Biochemist: The target is angio-associated migratory cell protein from a flowering plant, possibly a single domain of it: MWKIGHGDWAKELPGHRDSVTCLAFSSDGKLLASGGFDGLIQVWDITLGSLKCTLEGPGGGIEWVRWHPRGYVVLAGSEDSTAWMWNGDKNVFLNMFSGHSSTVTCGDFTPDGKMVCTSSEDASLRIWNPRNGECVHVVRDHPYHTEGLTC

The starting minibinder is: SSSNKMKLLERVLKKFNKQMKKLAAFITSEDLIEIIELLVEVAKKAEDKDEEELEEIFQEAVPKIEKIFKKVKKRKQ

The two are predicted to dock like this:
């Protein structure tokens, strides 16, 4: 049974990491990811009402968070110009998508879940293979076009 | 039914995310707890509900969401 707001639960939350920038439900609604200015992503179990794990890695604040359409895979973009991917159920790093030269402002899985798309303040859009982290396509010099894909 | 529950949760979450980006520097861990509690409440209420019932749940949640962010906005000022 979860008891959010009771002493035990409230005492377990980090007071030094209070700023949260984004939230996303998993596709089945059972997990919630919250991203923060501290570069951390907290994964919450909605059924239990408790913190399940904390995903680490990014060197800057989290801009957005997404879930894979069919699995407990978390995708997030960072001010540090990278996007990161984890198994959010098991707290396991999967891949990092590096190639943008500025904040990754938007991103998502394709609807079939087979590819990742990101856009950045560097005026590029990139398509990535999530299995190996490799960039497979770059679209450049489309400042307003890069924002229309996912966000 | 399950798809409709997810649509409701996405509507509620979209409302939170929009305000979160504007007010992030002023959101505390207590605010996050309140947000999580509301989302859990909505998810539980939405089980096995039809579309009309889900809309009622959403309309009930809206003022609770706005109350949380009204408090956050006052701290910004």
């Amino acid at each position: 049974m979860w008891k959010i707001g009771h002493g035990d639960w409230a005492k377990e939350l980090p007071g030094h990491r209070d700023s949260v920038t984004c939230l996303a439900f998993s596709s089945d609604g059972k997990l919630l990811a919250s991203g923060g200015f501290d570069g951390l992503i907290q994964v919450w179990d909605i059924t239990l009402g408790s913190l399940k794990c904390t995903l680490e890695g990014p060197g800057g604040g989290i801009e957005w968070v997404r879930w894979h359409p069919r699995g407990y895979v978390v995708l997030a973009g960072s001010e540090d110009s990278t996007a990161w991917m984890w198994n959010g159920d098991k707290n396991v790093f999967l891949n990092m998508f590096s190639g943008h030269s500025s904040t990754v402002t938007c991103g998502d899985f394709t609807p079939d879940g087979k590819m990742v798309c990101t856009s950045s303040e560097d005026a590029s859009l990139r398509i990535w293979n999530p299995r190996n982290g490799e960039c497979v396509h770059v679209v450049r010099d489309h400042p307003y076009h890069t924002e229309g894909l996912t966000c | 039914s399950s798809s409709n529950k997810m649509k409701l949760l996405e509507r509620v979450l979209k409302k939170f995310n929009k305000q979160m980006k504007k007010l992030a520097a002023f959101i505390t861990s207590e605010d996050l707890i309140e947000i999580i509690e509301l989302l859990v409440e909505v998810a539980k209420k939405a089980e096995d509900k039809d579309e009309e019932e889900l809309e009622e749940i959403f309309q009930e949640a809206v003022p609770k969401i706005e109350k949380i962010f009204k408090k956050v906005k006052k701290r910004k000022q």

Structural biologist: Every structure and binding outcome here is a computed prediction, not an assay result.

Biochemist: Is I33L, in the binder's second helix, a predicted upgrade?

Structural biologist: No, more of a sidegrade, so the starting design remains the parent. Ile33 rests on the target's Ile4, Trp9 and Ala10, whereas leucine rests on its Trp9 and Leu13. One greasy contact seems to replace another.

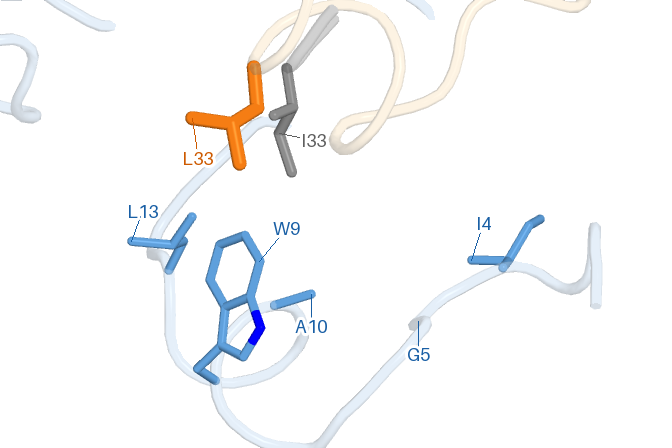
I33L near target Ile4, Trp9, Ala10 and Leu13, with the old side chain gray, the new one orange and target residues blue. The close-ups each come from a single predicted structure, whose polar contacts are dashed; the text counts only contacts that most of the models share.

Biochemist: Is A25G, in the loop between the binder's helices, predicted to improve on the parent?

Structural biologist: Yes, an improvement, and it becomes the parent. Ala25 only grazes the target's Ser19 and Phe37. With glycine the binder shifts, and both Gly25 and Ile27 form backbone hydrogen bonds with the backbone of target Val20, though the first helix trades some contacts. Glycine's flexibility probably lets the loop settle against the target.

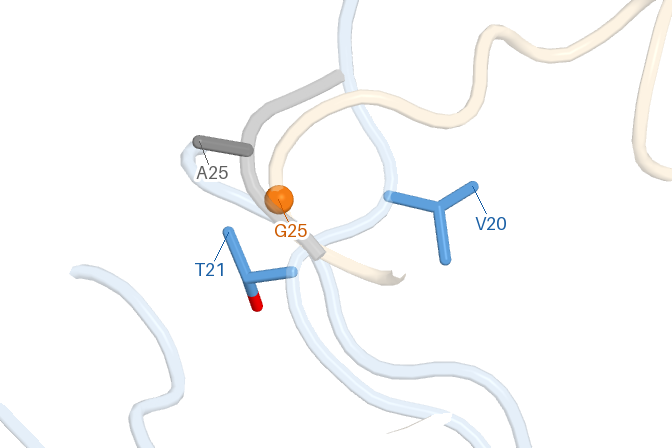
A25G near target Val20 and Thr21, with the old binder laid onto the new pose.

Biochemist: Are L13F and N17Q together, in the first helix, deleterious to predicted binding?

Structural biologist: No, they are neutral, and the parent stays. Binder residue 13 moves from the target's Phe25 and Gly29 to its Leu23 and Phe25 as the pose shifts. Asn17 hydrogen-bonds to the backbone of target Phe25, but glutamine finds no lasting partner. Gains and losses may cancel.

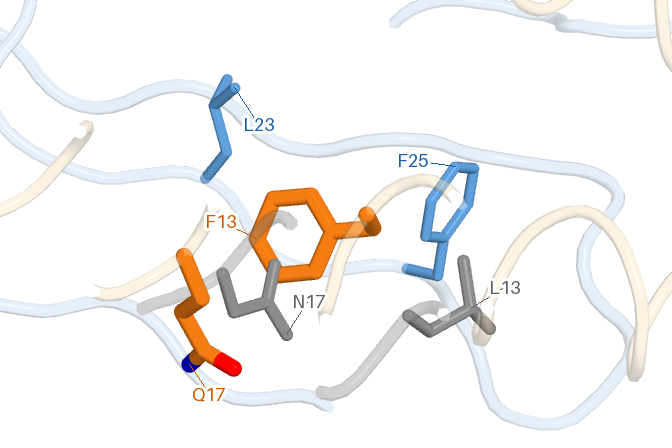
L13F and N17Q near target Leu23 and Phe25, with the old binder laid onto the new pose.

Biochemist: Does the model make L13M an upgrade?

Structural biologist: No, a sidegrade, so we keep leucine. Methionine holds on to the target's Phe25 but leaves its Gly29. In this pose, another hydrophobic side chain appears to serve about as well.

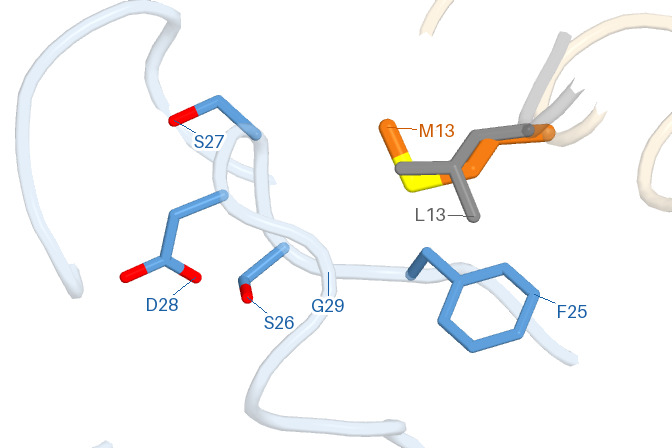
L13M beside the target stretch from Phe25 to Gly29.

Biochemist: Is A43L, in the second helix, expected to improve on the parent?

Structural biologist: No, roughly equal, and it is not kept. Alanine hardly reaches the target's Ile46, while leucine packs against it. But the pose shifts and binder Phe16 leaves target Phe25, among other exchanges, which may offset the gain.

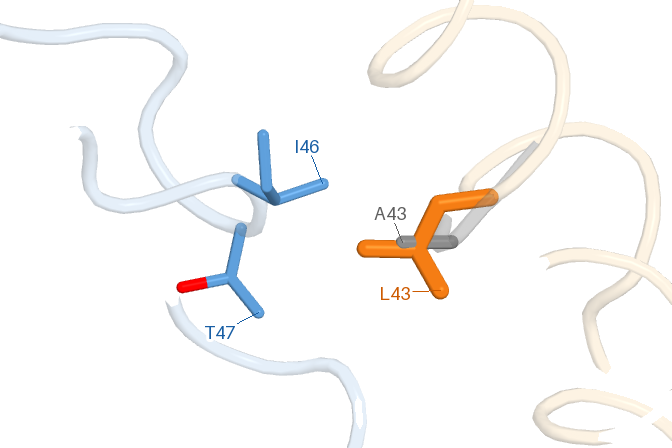
A43L near target Ile46 and Thr47.

Biochemist: Is M20L, in the first helix, deleterious to predicted binding?

Structural biologist: No, it is advantageous, and joins Gly25 in the parent. Methionine touches only the target's Leu23, whereas leucine lies along its Val20, Thr21, Cys22 and Leu23. The binder shifts, bringing its Leu9 onto target Phe25 and its Leu13 onto target Leu23, although Ile27 loses its hydrogen bond. The branched side chain probably seats the helix better on this strand.

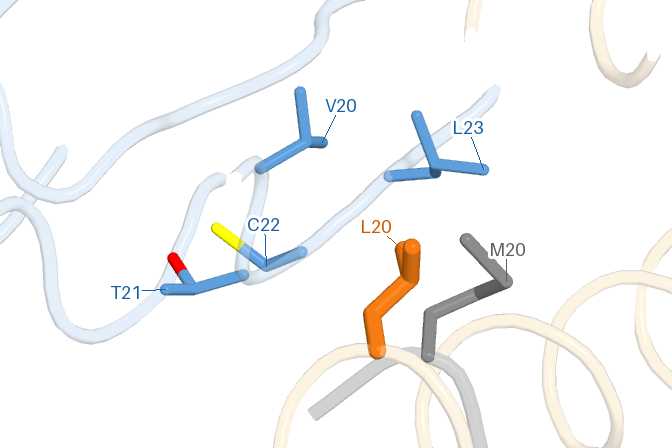
M20L along target Val20 to Leu23, with the old binder laid onto the new pose.

Biochemist: Is L9S in the first helix, with F26Y in the loop, a predicted upgrade?

Structural biologist: No, a downgrade, and both are dropped. Leu9 covers the target's Phe25, which small, polar serine scarcely reaches. Binder residue 26 only brushes target Ser19 either way. Lost hydrophobic packing is the likelier cause, though the swaps are not separated.

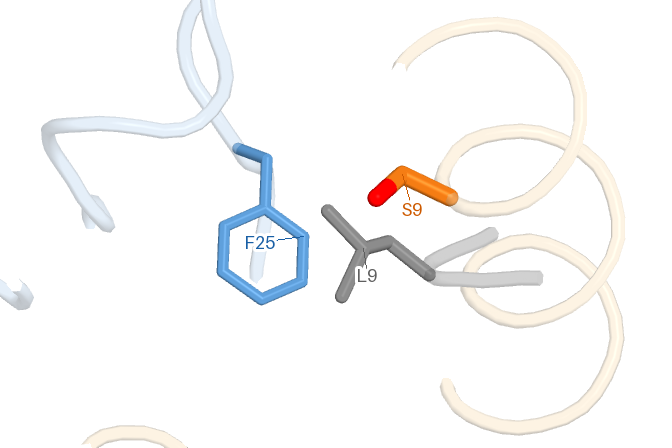
L9S beside target Phe25.

Biochemist: Is I27R in the loop, with E30D in the second helix, predicted to improve on the parent?

Structural biologist: No, a large step backward, so the parent stands. Ile27 sits on the target's Ser19 and Val20, and Glu30 skims its Leu13. The variant has no reliable placement, so I cannot describe new contacts. A charged arginine may suit Val20 poorly, but aspartate could also weaken the helix.

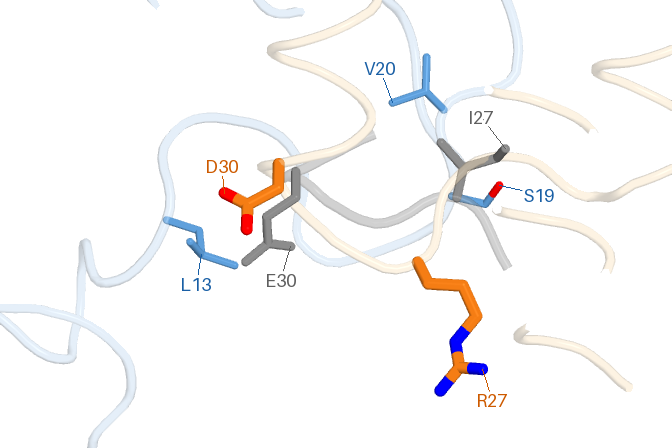
I27R and E30D near target Leu13, Ser19 and Val20, with the variant laid onto the earlier design's pose.

Biochemist: Is I36V, in the second helix, deleterious to modelled binding?

Structural biologist: No, it is advantageous, and it is carried forward. Valine keeps isoleucine's contact with the target's Trp44 and adds its Gly49. In the binder's loop, the Phe26 backbone now hydrogen-bonds to target Ser19, and Ile27 regains its backbone bond with target Val20. Less bulk may allow a closer fit.

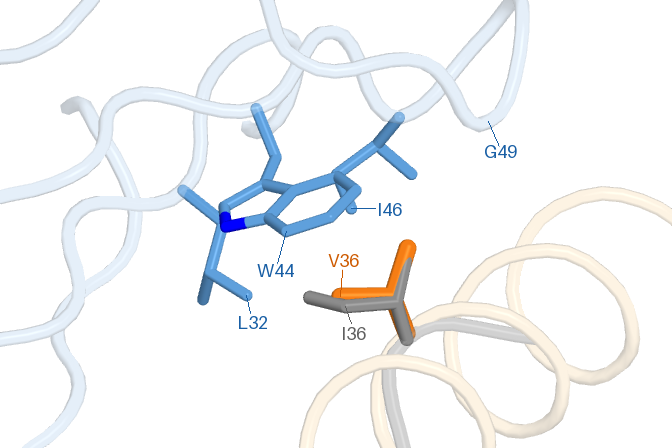
I36V among target Leu32, Trp44, Ile46 and Gly49.

Biochemist: Is L13A, in the first helix, an upgrade in the predictions?

Structural biologist: No, a downgrade, and leucine stays. It now spans the target's Leu23, Ala24 and Phe25, while alanine reaches only Phe25. The binder shifts and finds other contacts, but its Asn17 loses a hydrogen bond to the backbone of target Leu23. Alanine seems too small to hold the helix in place.

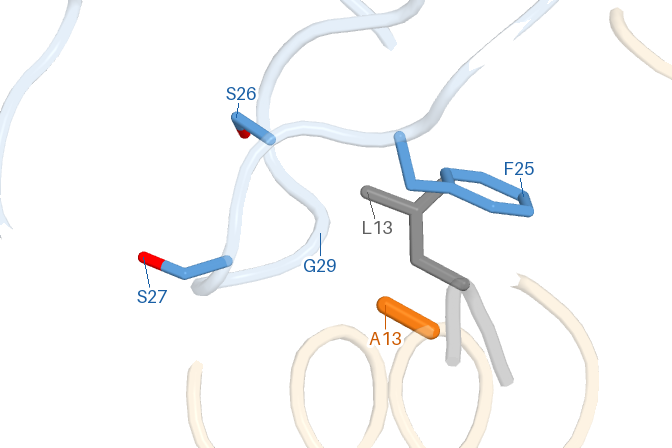
L13A near target Phe25, Ser26, Ser27 and Gly29, with the old binder laid onto the new pose.

Biochemist: Is S29K, early in the second helix, expected to improve on the parent?

Structural biologist: No, a step backward, and it is discarded. Serine has no persistent partner here, while lysine reaches the target's Leu13. The contacts do not explain why that fares worse.

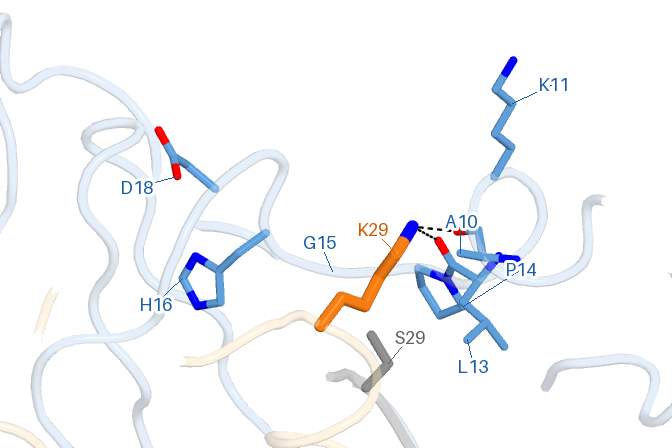
S29K near target Lys11, Leu13, Gly15 and Asp18.

Biochemist: On the present parent, is L13M deleterious to predicted binding?

Structural biologist: Yes, deleterious, so leucine remains. Methionine keeps the target's Leu23 and Phe25 but trades its Ala24 for its Leu32, and binder Ile27 loses the backbone bond with target Val20. This swap is neutral on the earlier parent, so the present pose may be more particular about shape.

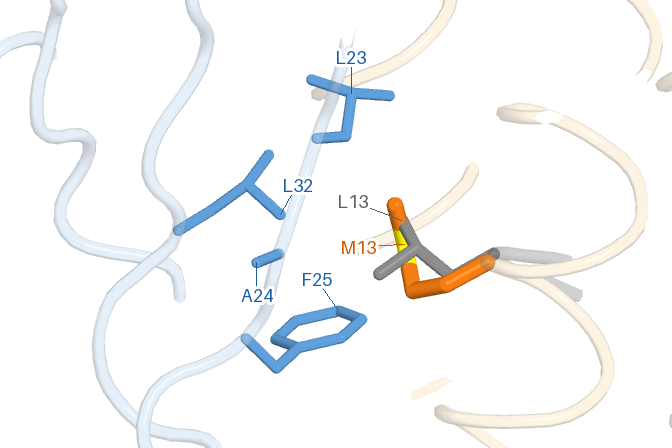
L13M among target Leu23, Ala24, Phe25 and Leu32.

Biochemist: Is T28K in the loop, with V40F in the second helix, a computed upgrade?

Structural biologist: No, a downgrade, and neither is kept. Binder residue 28 has no stable target contact in either form. Val40 rests on the target's Ile46, while phenylalanine moves to its Thr47, Leu48 and Gly49. The ring may be too bulky for valine's spot, though lysine could contribute to the loss.

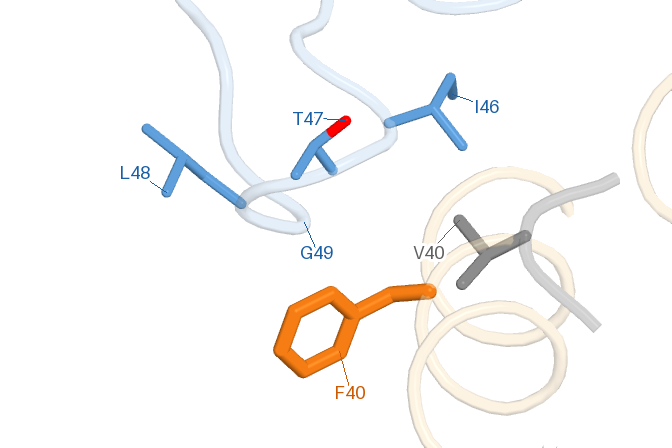
V40F beside the target stretch from Ile46 to Gly49.

Biochemist: Is L23V, at the end of the binder's first helix, predicted to improve on the parent?

Structural biologist: No, a step backward, so the parent is unchanged. Leucine just grazes the target's Ser19, and valine makes no regular contact. That explains little; valine's weaker preference for helices might matter instead.

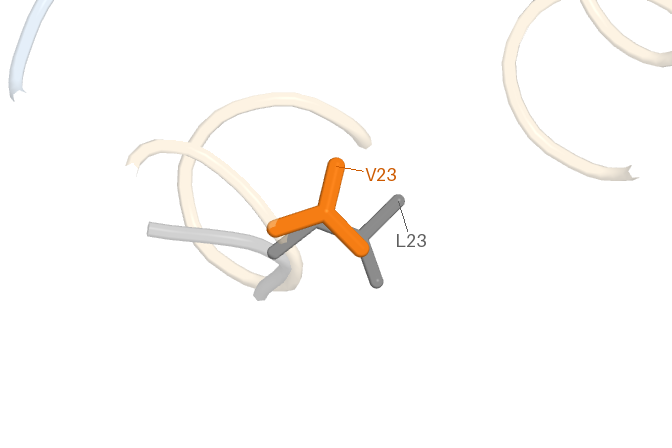
L23V with the old binder laid onto the new pose, and no target residue close enough to draw.

Biochemist: Is I27V in the loop, with A43Y in the second helix, deleterious to predicted binding?

Structural biologist: No, it is strongly advantageous, and both swaps enter the parent. Val27 keeps isoleucine's packing and backbone bond with target Val20, and adds a hydrogen bond from its backbone to target Ser19. Where Ala43 hardly meets the target's Ile46, tyrosine spreads over its Gly29, Ile46 and Thr47. A snugger loop and a broad ring could both help, but neither is tried alone.

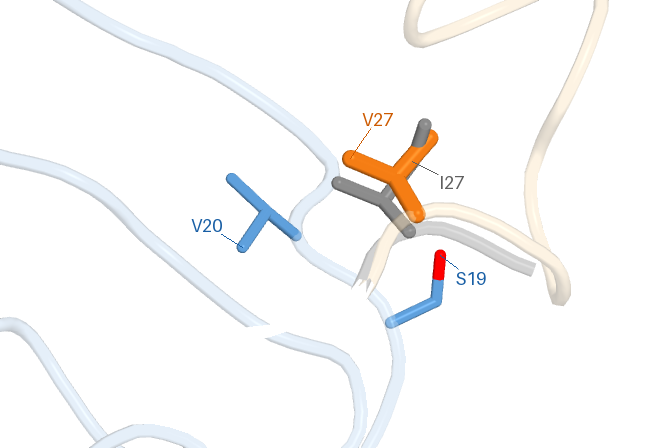
I27V beside target Ser19 and Val20.

Biochemist: Is L9R, in the first helix, a predicted upgrade?

Structural biologist: No, a large downgrade, and Leu9 stays. Arginine still touches the target's Phe25 and adds its Gly29, but binder Tyr43 loses that glycine, Met6 leaves target Ser27, and Ala24 leaves target Phe37. Together with the serine variant, this suggests the site favors a hydrophobic side chain.

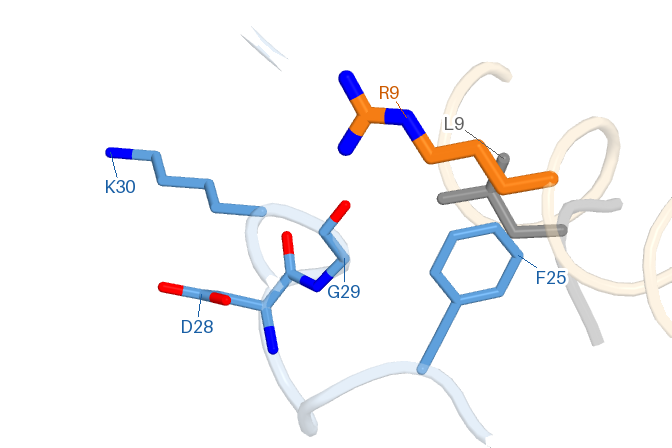
L9R near target Phe25, Asp28, Gly29 and Lys30.

Biochemist: Is L13Y in the first helix, with I33N in the second, expected to improve on the parent?

Structural biologist: No, a large step backward, and both are dropped. Tyrosine keeps leucine's contacts with the target's Leu23, Ala24 and Phe25 and hydrogen-bonds to that Leu23 backbone, while binder Asn17 loses its own bond there. Binder residue 33 only skims target Trp44 either way. Tyrosine may displace Asn17, but a polar residue at 33 could also destabilize the binder.

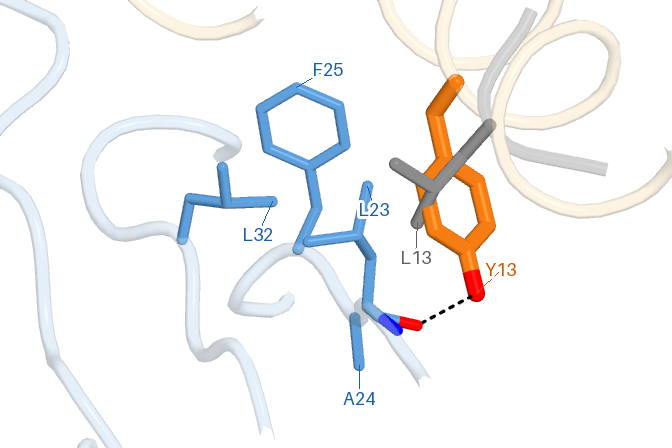
L13Y among target Leu23, Ala24, Phe25 and Leu32.

Biochemist: Is M6Y, early in the first helix, deleterious to predicted binding?

Structural biologist: Yes, deleterious, so methionine stays. Met6 lies along the target's Ser27, Asp28 and Gly29, and tyrosine loses Asp28. A flexible chain probably follows this loop better than a rigid ring.

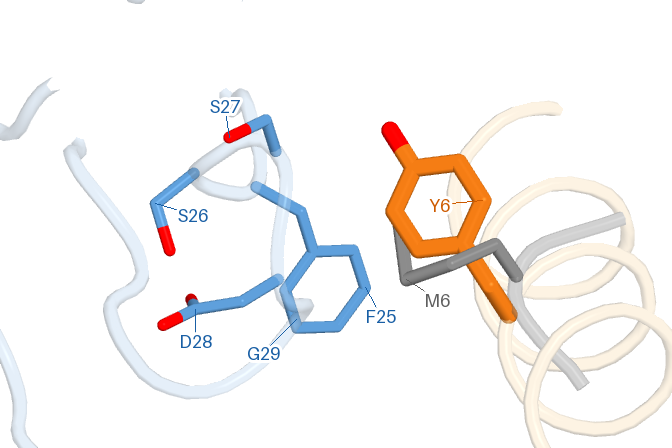
M6Y beside the target stretch from Phe25 to Gly29.

Biochemist: Which design comes out best overall?

Structural biologist: The one carrying M20L, A25G, I27V, I36V and A43Y. It is predicted to bind far better than the start, with a confidently modelled interface.

Its sequence is: SSSNKMKLLERVLKKFNKQLKKLAGFVTSEDLIEIVELLVEVYKKAEDKDEEELEEIFQEAVPKIEKIFKKVKKRKQ

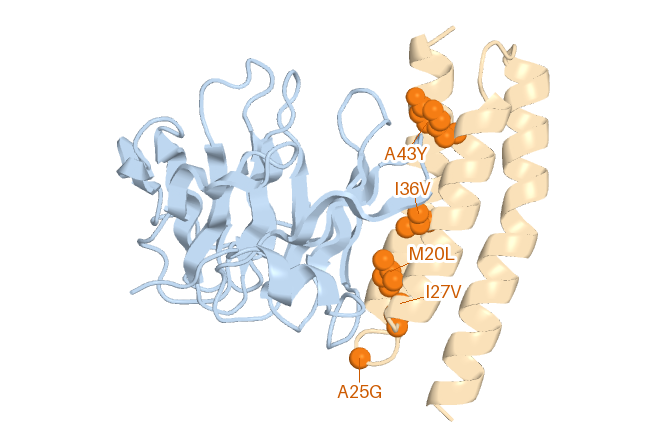
The whole final complex, with the target pale blue, the binder pale orange and side chains that differ from the start as orange spheres.

Biochemist: What does this target want from a binder?

Structural biologist: The predictions favor hydrophobic side chains of fitted size, supported by backbone hydrogen bonds. In the first helix, that means leucines at 9, 13 and 20 covering the target from Val20 to Phe25, a flexible Met6 on its Ser27 to Gly29 loop, and Asn17 bonding to its Leu23 backbone. In the binder's loop, they favor glycine at 25 and a compact hydrophobic residue at 27, with the backbone bonding to target Ser19 and Val20.

In the second helix, binder Leu32 and Val36 meet target Trp44, Leu39 meets target Phe25 and Leu32, and Val40 and Tyr43 meet target Ile46. Valine is favored over isoleucine at 36, while Tyr43 and Val27 are supported only as a pair.

The predictions argue against arginine at binder position 9, alanine or methionine at 13 in the final pose, tyrosine at 6, valine at 23 and lysine at 29. Serine at 9, tyrosine at 13, arginine at 27 and phenylalanine at 40 are suspect too, though each comes with a second swap. Touching more of the target does not by itself improve predicted binding, especially when neighboring contacts are lost.